# Designing a minibinder against an LprI-like domain

The target is a bacterial protein with a lysozyme inhibitor LprI-like N-terminal domain, and the sequence used may be just one domain of it. The site is mostly helical, mixing nonpolar residues such as M26, F83, I88, L91 and M92 with polar and charged ones such as Q33, R82, S95 and E99.

Target sequence: MFTASSVRSQSIPKIDCNNAQTQSAMNICAAQQARTAELKLNLVYQRAISKFKGTPNEKQLVTAQRAWIQFRDASCTFERDRFKGGTIAPLMYSSCLTELTQQRTQALQRYLSE

The starting binder, 64 residues long, meets the site with two helices: MKELEKLLDKLAKLFFRTQMASYSGKMSSEDAQDKRRRLRRKMLEVVDEMEKLKKKKKKKGGGQ

Predicted starting complex, target first:
Amino acid sequence: MFTASSVRSQSIPKIDCNNAQTQSAMNICAAQQARTAELKLNLVYQRAISKFKGTPNEKQLVTAQRAWIQFRDASCTFERDRFKGGTIAPLMYSSCLTELTQQRTQALQRYLSE
Amino acid sequence: MKELEKLLDKLAKLFFRTQMASYSGKMSSEDAQDKRRRLRRKMLEVVDEMEKLKKKKKKKGGGQ
């Protein structure tokens, strides 16, 4: 016999990032901001690739973007590890990702206005 | 050590709130970036002091 239990937790409870008070909540919110910056970068990158499609610059931009991803990840690991694995290290990592990702987006946007 | 931990927590909250103020438009991107740089430097200074205290405890306990 199946019970008609009303609890159907199908999603993780959302954190109110405008009122995050614990280190855990701040870390999660900072990671969400990094993801948002990455999504915007991906949109701008796709537009830049489309602009250079069919030219040698298409492959060159792919190569540059892959190198930049490696640079971003290594740079932010360096920044994170300066905090010695403490509870604030994920916040510092995510903030680094957001800053570098937004800078890359701006750089790619310059290609779109040429 | 406990005072340094409390200070680091306070600085991390300020750092996060500065980031949120920038995203909501309450603070300019340049001002927020400058404040975060200053806060990051202070947080690293606190971490360095905490590491020095850990080394003092380790040398004191390791002398036996």
């Amino acid at each position: 016999m199946f019970t008609a239990s009303s609890v159907r937790s199908q999603s993780i409870p959302k954190i109110d990032c405008n009122n995050a008070q614990t280190q855990s909540a701040m870390n999660i919110c900072a990671a969400q901001q990094a993801r948002t910056a990455e999504l915007k970068l991906n949109l701008v990158y796709q537009r830049a690739i489309s602009k250079f499609k069919g030219t040698p610059n298409e492959k060159q931009l792919v190569t540059a973007q892959r190198a930049w991803i490696q640079f971003r990840d290594a740079s932010c690991t360096f920044e994170r590890d300066r905090f010695k694995g403490g509870t604030i290290a994920p916040l510092m990592y995510s903030s680094c990702l957001t800053e570098l990702t937004q800078q890359r987006t701006q750089a790619l946007q310059r290609y779109l206005s040429e | 050590m406990k005072e340094l931990e409390k200070l680091l927590d306070k600085l991390a909250k300020l750092f996060f709130r500065t980031q949120m103020a920038s995203y909501s438009g309450k603070m300019s991107s340049e001002d927020a970036q400058d404040k975060r740089r200053r806060l990051r430097r202070k947080m690293l200074e606190v971490v360095d002091e905490m590491e020095k205290l850990k080394k003092k405890k380790k040398k004191k306990g390791g002398g036996q």

All structures and outcomes here come from computation, and none from experiment. Each variant is built on the best design so far, the incumbent, and compared with it. Edited residues always belong to the binder, and the residues they touch to the target.

## Both helices across the site

Q: On helix 1, F15 rests on target L91, M92 and S95, Q19 hydrogen-bonds to S95, and Y23 lies against Q33 and T98. On helix 2, L44 covers R82 and F83. Does making F15->V, Q19->N, Y23->N and L44->E hurt or help binding?

A: It hurts, by prediction. N19 still hydrogen-bonds to the target, but V15, N23 and E44 only graze it. Lost packing is the likely cost.

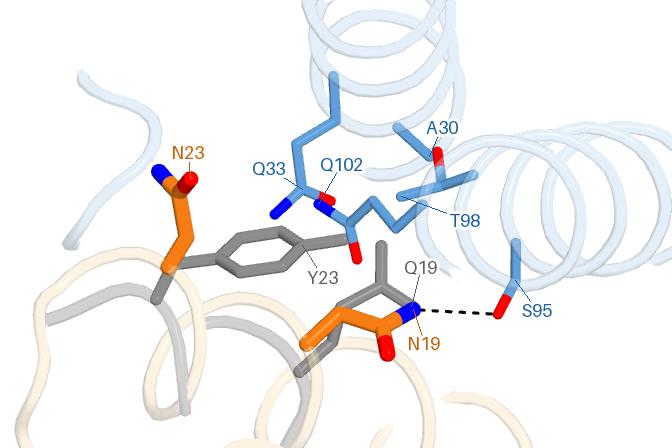
Y23->N and Q19->N near target Q33, S95 and T98, with old side chains gray, new ones orange and target residues blue. Here and below, any dashes link polar atoms that lie close in one sampled model; some don't hold up in repeat predictions, and the text doesn't count them.

Q: A12 touches target I88, binder Q33 brushes E99 and Q103, R40 meets M92, and L44 covers R82 and F83. If we swap in A12->D, Q33->R, R40->K and L44->Y, does the binder hold on any differently?

A: Yes, it is predicted to lose hold. D12 hydrogen-bonds to target Q23, while R33 and K40 form salt bridges with E99 and E79. Y44 keeps leucine's partners. Placing aspartate's charge against nonpolar I88 may outweigh the gains.

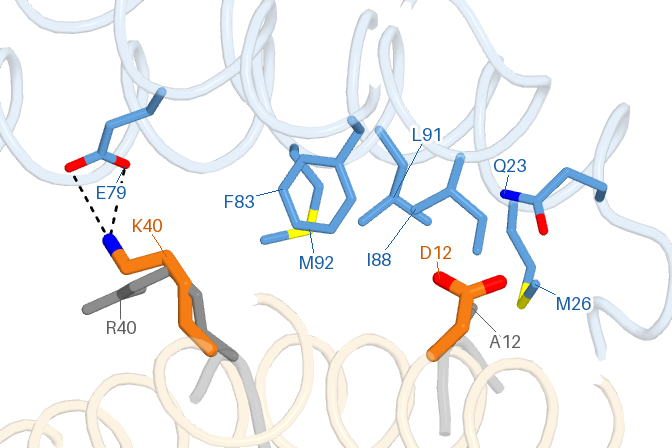
R40->K and A12->D with target Q23, E79, I88 and M92.

Q: R36 forms a salt bridge with target E99, and L44 covers R82 and F83. R36->E with L44->N: keep or toss?

A: Toss; predicted binding worsens. E36 loses the bridge, as expected for an acid near another acid. N44 hydrogen-bonds to R82 but leaves F83, probably a poor trade.

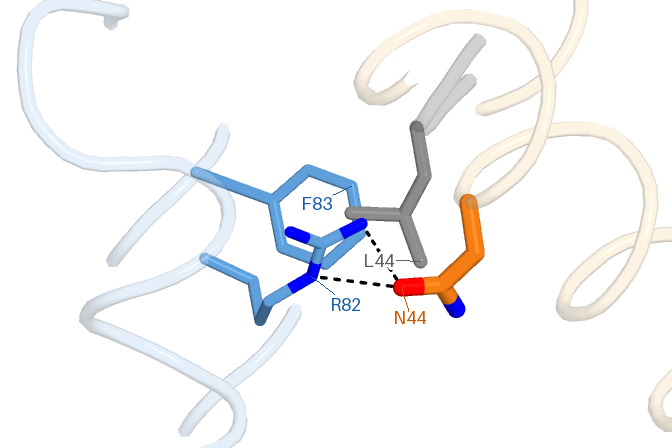
L44->N beside target R82 and F83.

Q: M20 leans on target Q33, and V47 on F83. Do M20->Y and V47->L make this a weaker binder?

A: Yes, weaker in the model. L47 still reaches F83, but Y20 only skims target N18 and Q33, and binder Y23 and E51 lose contacts too. The larger side chains may disturb the fit.

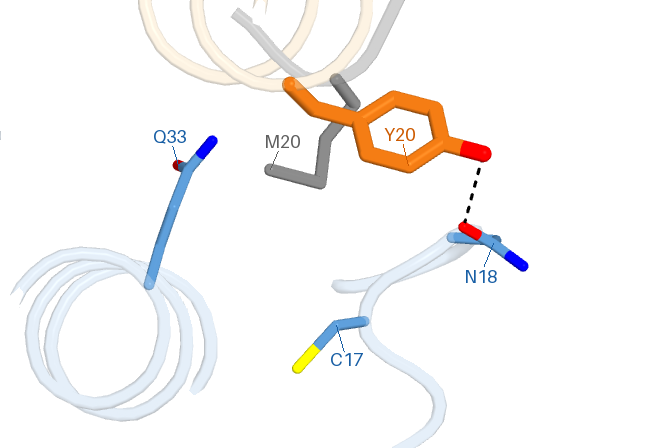
M20->Y near target C17, N18 and Q33.

## Helix 1 around target M26, I88 and L91

Q: F15 rests on target L91, M92 and S95, and F16 sits among A20, M26, C29 and L91. L44 covers R82 and F83, and E51 touches K84. Say whether F15->L, F16->Y, L44->I and E51->L hurt or help.

A: They hurt predicted binding. Y16 hydrogen-bonds to the backbone of target C17 but leaves L91. L15 gives up S95 and L51 gives up K84, while I44 retains its partners. Small losses may be adding up.

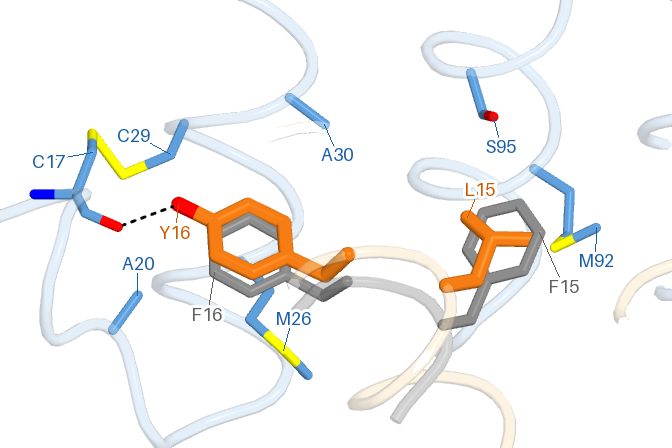
F16->Y and F15->L with target C17, M26, C29, M92 and S95.

Q: F16 fills the space among target A20, M26, C29 and L91, and L44 covers R82 and F83. With F16->Q and L44->Q, does the hold change?

A: Yes, the predicted hold is far weaker. Q16 reaches only M26 and L91, whereas Q44 keeps its partners and adds a hydrogen bond to R82's backbone. A polar amide probably substitutes poorly for a ring in this nonpolar pocket.

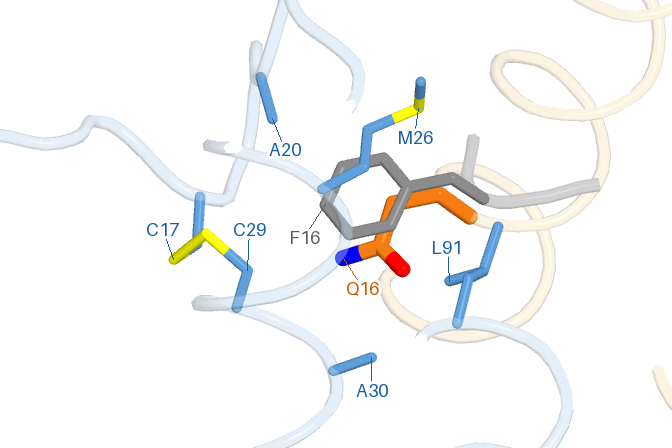
F16->Q among target A20, M26, C29 and L91.

Q: F16 occupies that pocket, R17 hydrogen-bonds to target Q21, M43 touches M92, and L44 covers R82 and F83. Keep or toss F16->V, R17->Y, M43->L and L44->D?

A: Toss; computed binding falls sharply, and the binder shifts position. V16 retains only L91, and L43 hardly reaches the target. Y17 bonds to N18's backbone and D44 pairs with R82, but these polar links apparently cannot replace the packing.

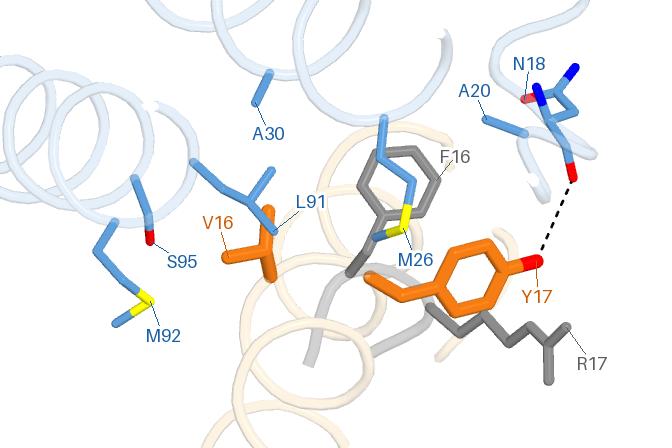
F16->V and R17->Y with target N18, A20, M26 and L91.

Q: L8 and A12 both touch target I88. Do L8->V and A12->K weaken the binder?

A: Yes, greatly, according to the prediction. V8 stays on I88, while K12 presses against target Q23, M26 and I88 and hydrogen-bonds to Q23. Binder R36 loses its bridge to E99. A long, charged side chain may crowd a spot that alanine fits.

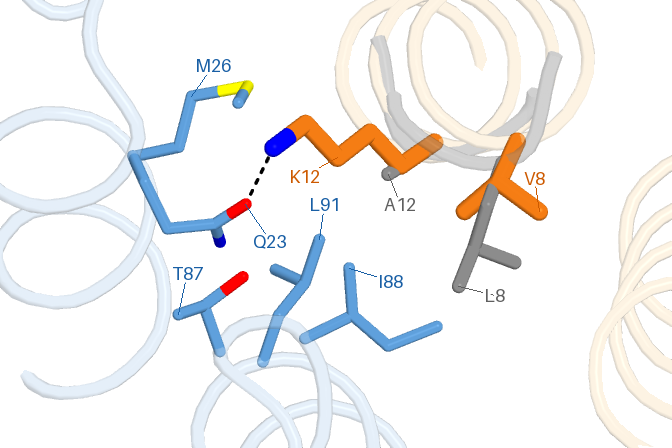
A12->K and L8->V near target Q23, M26 and I88.

Q: F15 lies on target L91, M92 and S95, and F16 on A20, M26, C29 and L91. Say whether F15->Y with F16->V hurts or helps.

A: It is predicted to hurt badly. Y15 hydrogen-bonds to S95 but leaves L91, and V16 loses A20 and C29. Valine is nonpolar, so the result suggests that the pocket needs size too, though Y15 may share the blame.

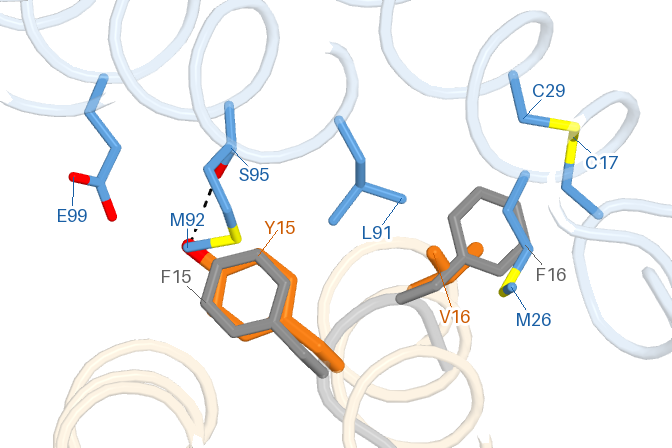
F16->V and F15->Y with target M26, C29, L91, M92 and S95.

Q: A12 touches target I88, and K13 lies along M26. If we swap in A12->L and K13->M, is the hold any different?

A: Yes, the modelled hold slips. L12 adds M26 and L91, and M13 adds Q21, although binder R17 loses its hydrogen bond to Q21. The contacts do not clearly explain the decline; crowding at position 12 is one possibility.

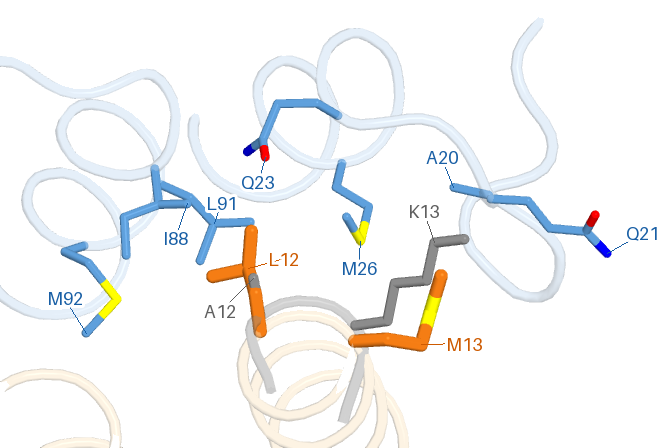
A12->L and K13->M with target Q21, M26, I88 and L91.

## The end of helix 1 and its surroundings

Q: Q19 hydrogen-bonds to target S95, and Y23 lies against Q33 and T98. Q19->F with Y23->Q: keep or toss?

A: Keep; predicted binding improves, and this variant becomes the incumbent. F19 spreads over target A30, Q33, S95 and T98. Binder Q23 stays against target Q33 and hydrogen-bonds to Q102. The ring probably covers more surface while the amide suits the polar rim, but neither edit is tested alone.

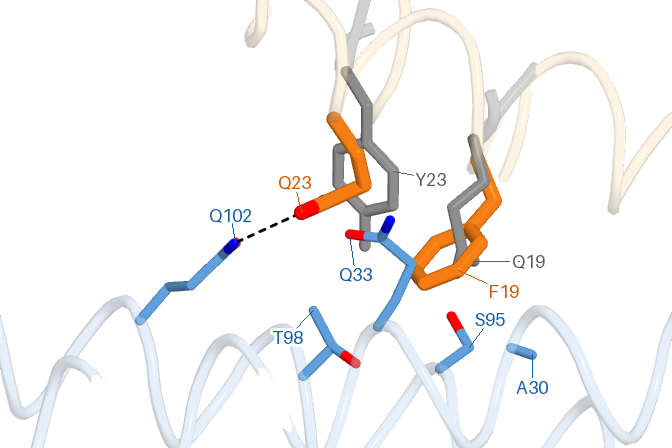
Q19->F and Y23->Q with target A30, Q33, S95, T98 and Q102.

Q: Neither K26, in the binder's loop, nor R41, on helix 2, has a lasting contact with the target. Do K26->A and R41->K make a weaker binder?

A: Not weaker, just about equivalent in the model. The new residues also stay clear of the target, which likely explains it. The incumbent stands.

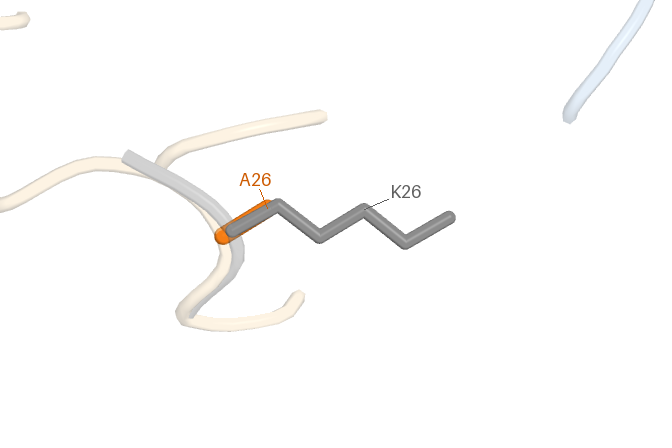
K26->A, with no target residue close enough to draw.

Q: In the incumbent, R17 only brushes target Q21, and R41 makes no stable contact. Does R17->Q with R41->K hurt or help?

A: Neither, as far as the prediction goes, and the edits are not carried forward. Neither Q17 nor K41 engages the target, so the touch on Q21 seems dispensable.

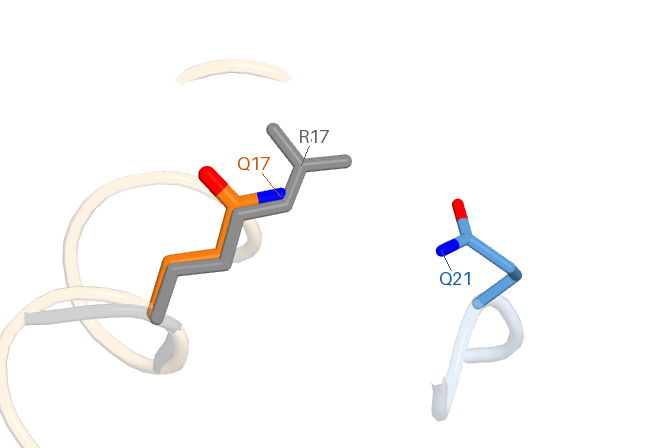
R17->Q near target Q21.

Q: F16 fills its pocket, M20 touches target C17 and Q33, and binder Q23 meets target Q33 and Q102. R40 lies on M92 and bridges to E79, close to the like charge of R82. Do F16->M, M20->Y, Q23->H and R40->Y change the hold?

A: Yes, a much weaker hold is predicted. M16 gains A30 but leaves A20 and C29, and H23 loses touch with the target. Y20 hydrogen-bonds to C17's backbone, and Y40 trades the salt bridge for hydrogen bonds to E79 and R82. Losing the ring at 16 is again a suspect, among several.

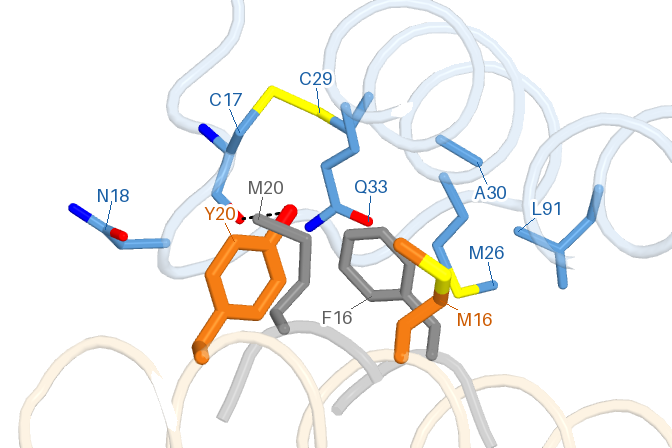
F16->M and M20->Y with target C17, N18, M26, C29 and L91.

Q: F19 covers target A30, Q33, S95 and T98, and V47 touches F83 and K84, while binder D9 and M27 have no regular partners. Keep or toss D9->A, F19->M, M27->I and V47->I?

A: Either; predicted binding is about the same, so the incumbent stays. M19 lies on A30 and S95, with a backbone hydrogen bond to target Q33. I47 keeps F83, and A9 and I27 remain uninvolved. Methionine's long, nonpolar side chain seems able to stand in for the ring here.

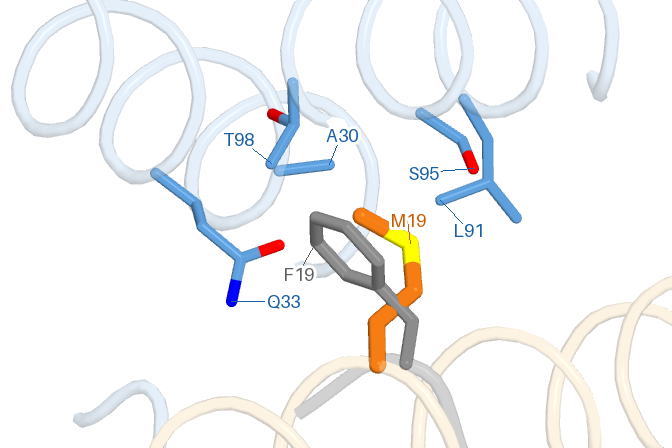
F19->M among target A30, Q33, S95 and T98.

Q: F19 covers that same patch, and R40 lies on target M92 while bridging to E79. Is the binder weaker with F19->Y and R40->K?

A: Yes, it is predicted to be weaker. Y19 keeps the ring's partners and hydrogen-bonds to T98, and K40 keeps the bridge and M92. The contacts leave the loss unexplained, though R40->K also appears in an earlier weaker variant.

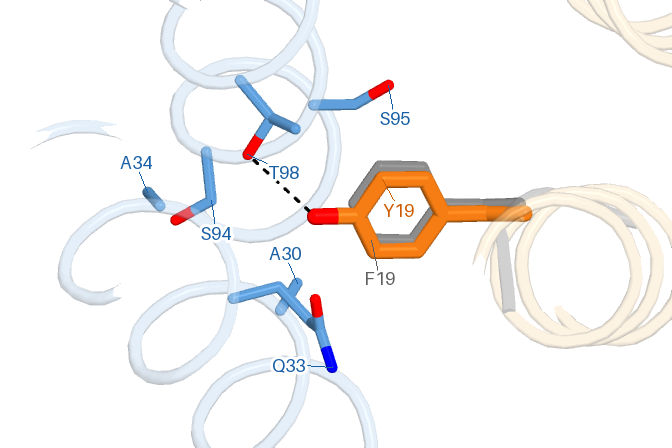
F19->Y with target A30, Q33, S95 and T98.

## From the start of helix 1 to target E99

Q: L8 touches target I88, and A12 now only grazes Q23, M26, I88 and L91. F15 rests on L91, M92 and S95, and F19 spans A30 to T98. Say whether L8->N, A12->K, F15->H and F19->K hurt or help.

A: They hurt severely in the prediction, which no longer places the binder with any confidence. New contacts therefore cannot be read. Turning so much of a nonpolar face polar or charged probably removes what seats it.

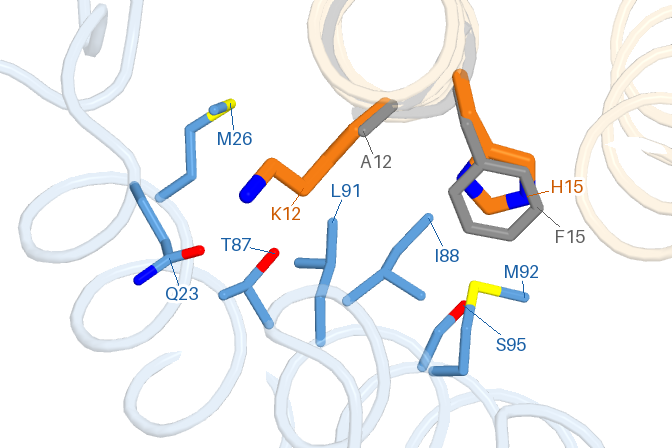
A12->K and F15->H with target M26, I88, L91 and M92.

Q: On helix 2, binder Q33 brushes target E99, while S29, K55 and K57 have no consistent contacts. If we swap in S29->K, Q33->K, K55->A and K57->M, does the binder hold on differently?

A: Yes, it is predicted to hold on better, and this becomes the incumbent. K33 forms a salt bridge with E99, K29 skims Q102, and A55 and M57 stay off the target. The charge pair is the likeliest reason, though it is not isolated, and a similar bridge from R33 did not rescue an earlier variant.

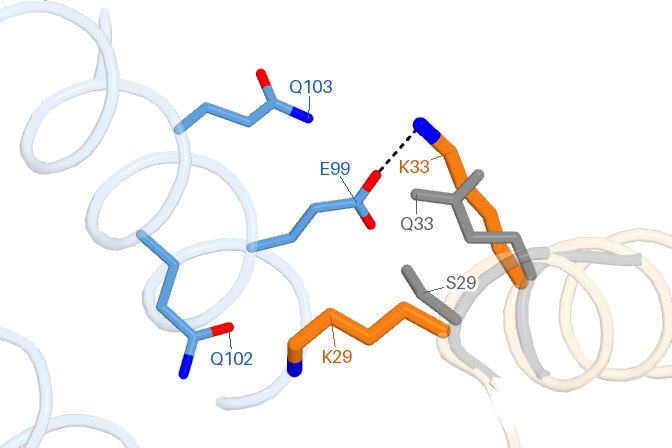
Binder Q33->K and S29->K with target E99, Q102 and Q103.

Q: F19 covers target A30, Q33, S95 and T98, and K33 pairs with E99. F19->L with K33->L: keep or toss?

A: Toss; predicted binding worsens. L19 makes only glancing contact with A30, L91 and S95, and uncharged L33 cannot bridge to E99. Either loss could account for the result.

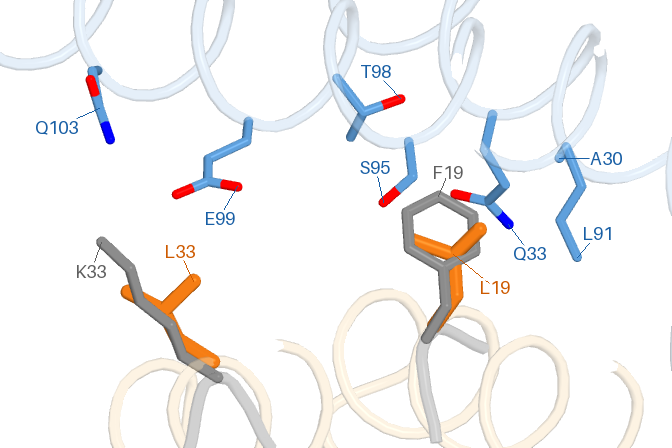
F19->L and K33->L with target A30, L91, S95 and E99.

## The whole interface

The best design overall carries Q19->F, Y23->Q, S29->K, Q33->K, K55->A and K57->M. It is predicted to bind better than the start, and its interface is modelled with confidence.

Final sequence: MKELEKLLDKLAKLFFRTFMASQSGKMSKEDAKDKRRRLRRKMLEVVDEMEKLKAKMKKKGGGQ

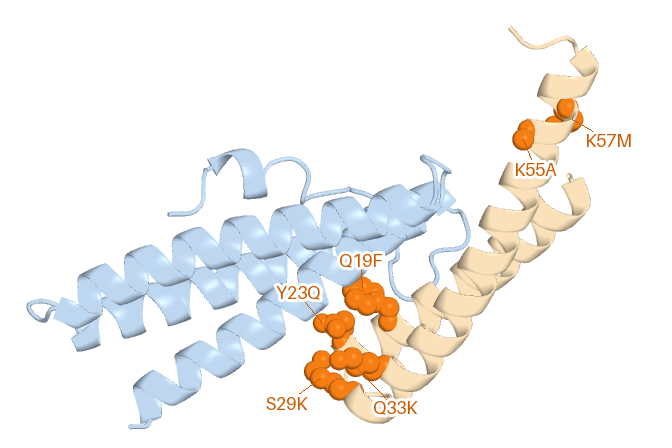
The final complex, with the target pale blue, the binder pale orange and side chains that differ from the start as orange spheres.

Because the edits come in groups, preferences at single positions are inferences. On helix 1, the predictions favor a nonpolar face: F16 among target A20, M26, C29 and L91, F15 on L91 and M92, and L8 on I88, with a small alanine at 12. Position 19 suits phenylalanine, or perhaps methionine, over target A30 and S95. At the polar rim, binder Q23 can reach target Q102.

On helix 2, they favor positive charges facing the target's acids, with K33 at E99 and R40 at E79. Nonpolar M43 lies on target M92, and L44 and V47 cover F83. Binder positions 9, 26, 27 and 41 appear tolerant of the changes tried.

The predictions argue against replacing F16 or L44, putting bulk or charge at 12, and giving up nonpolar packing for an extra hydrogen bond or salt bridge.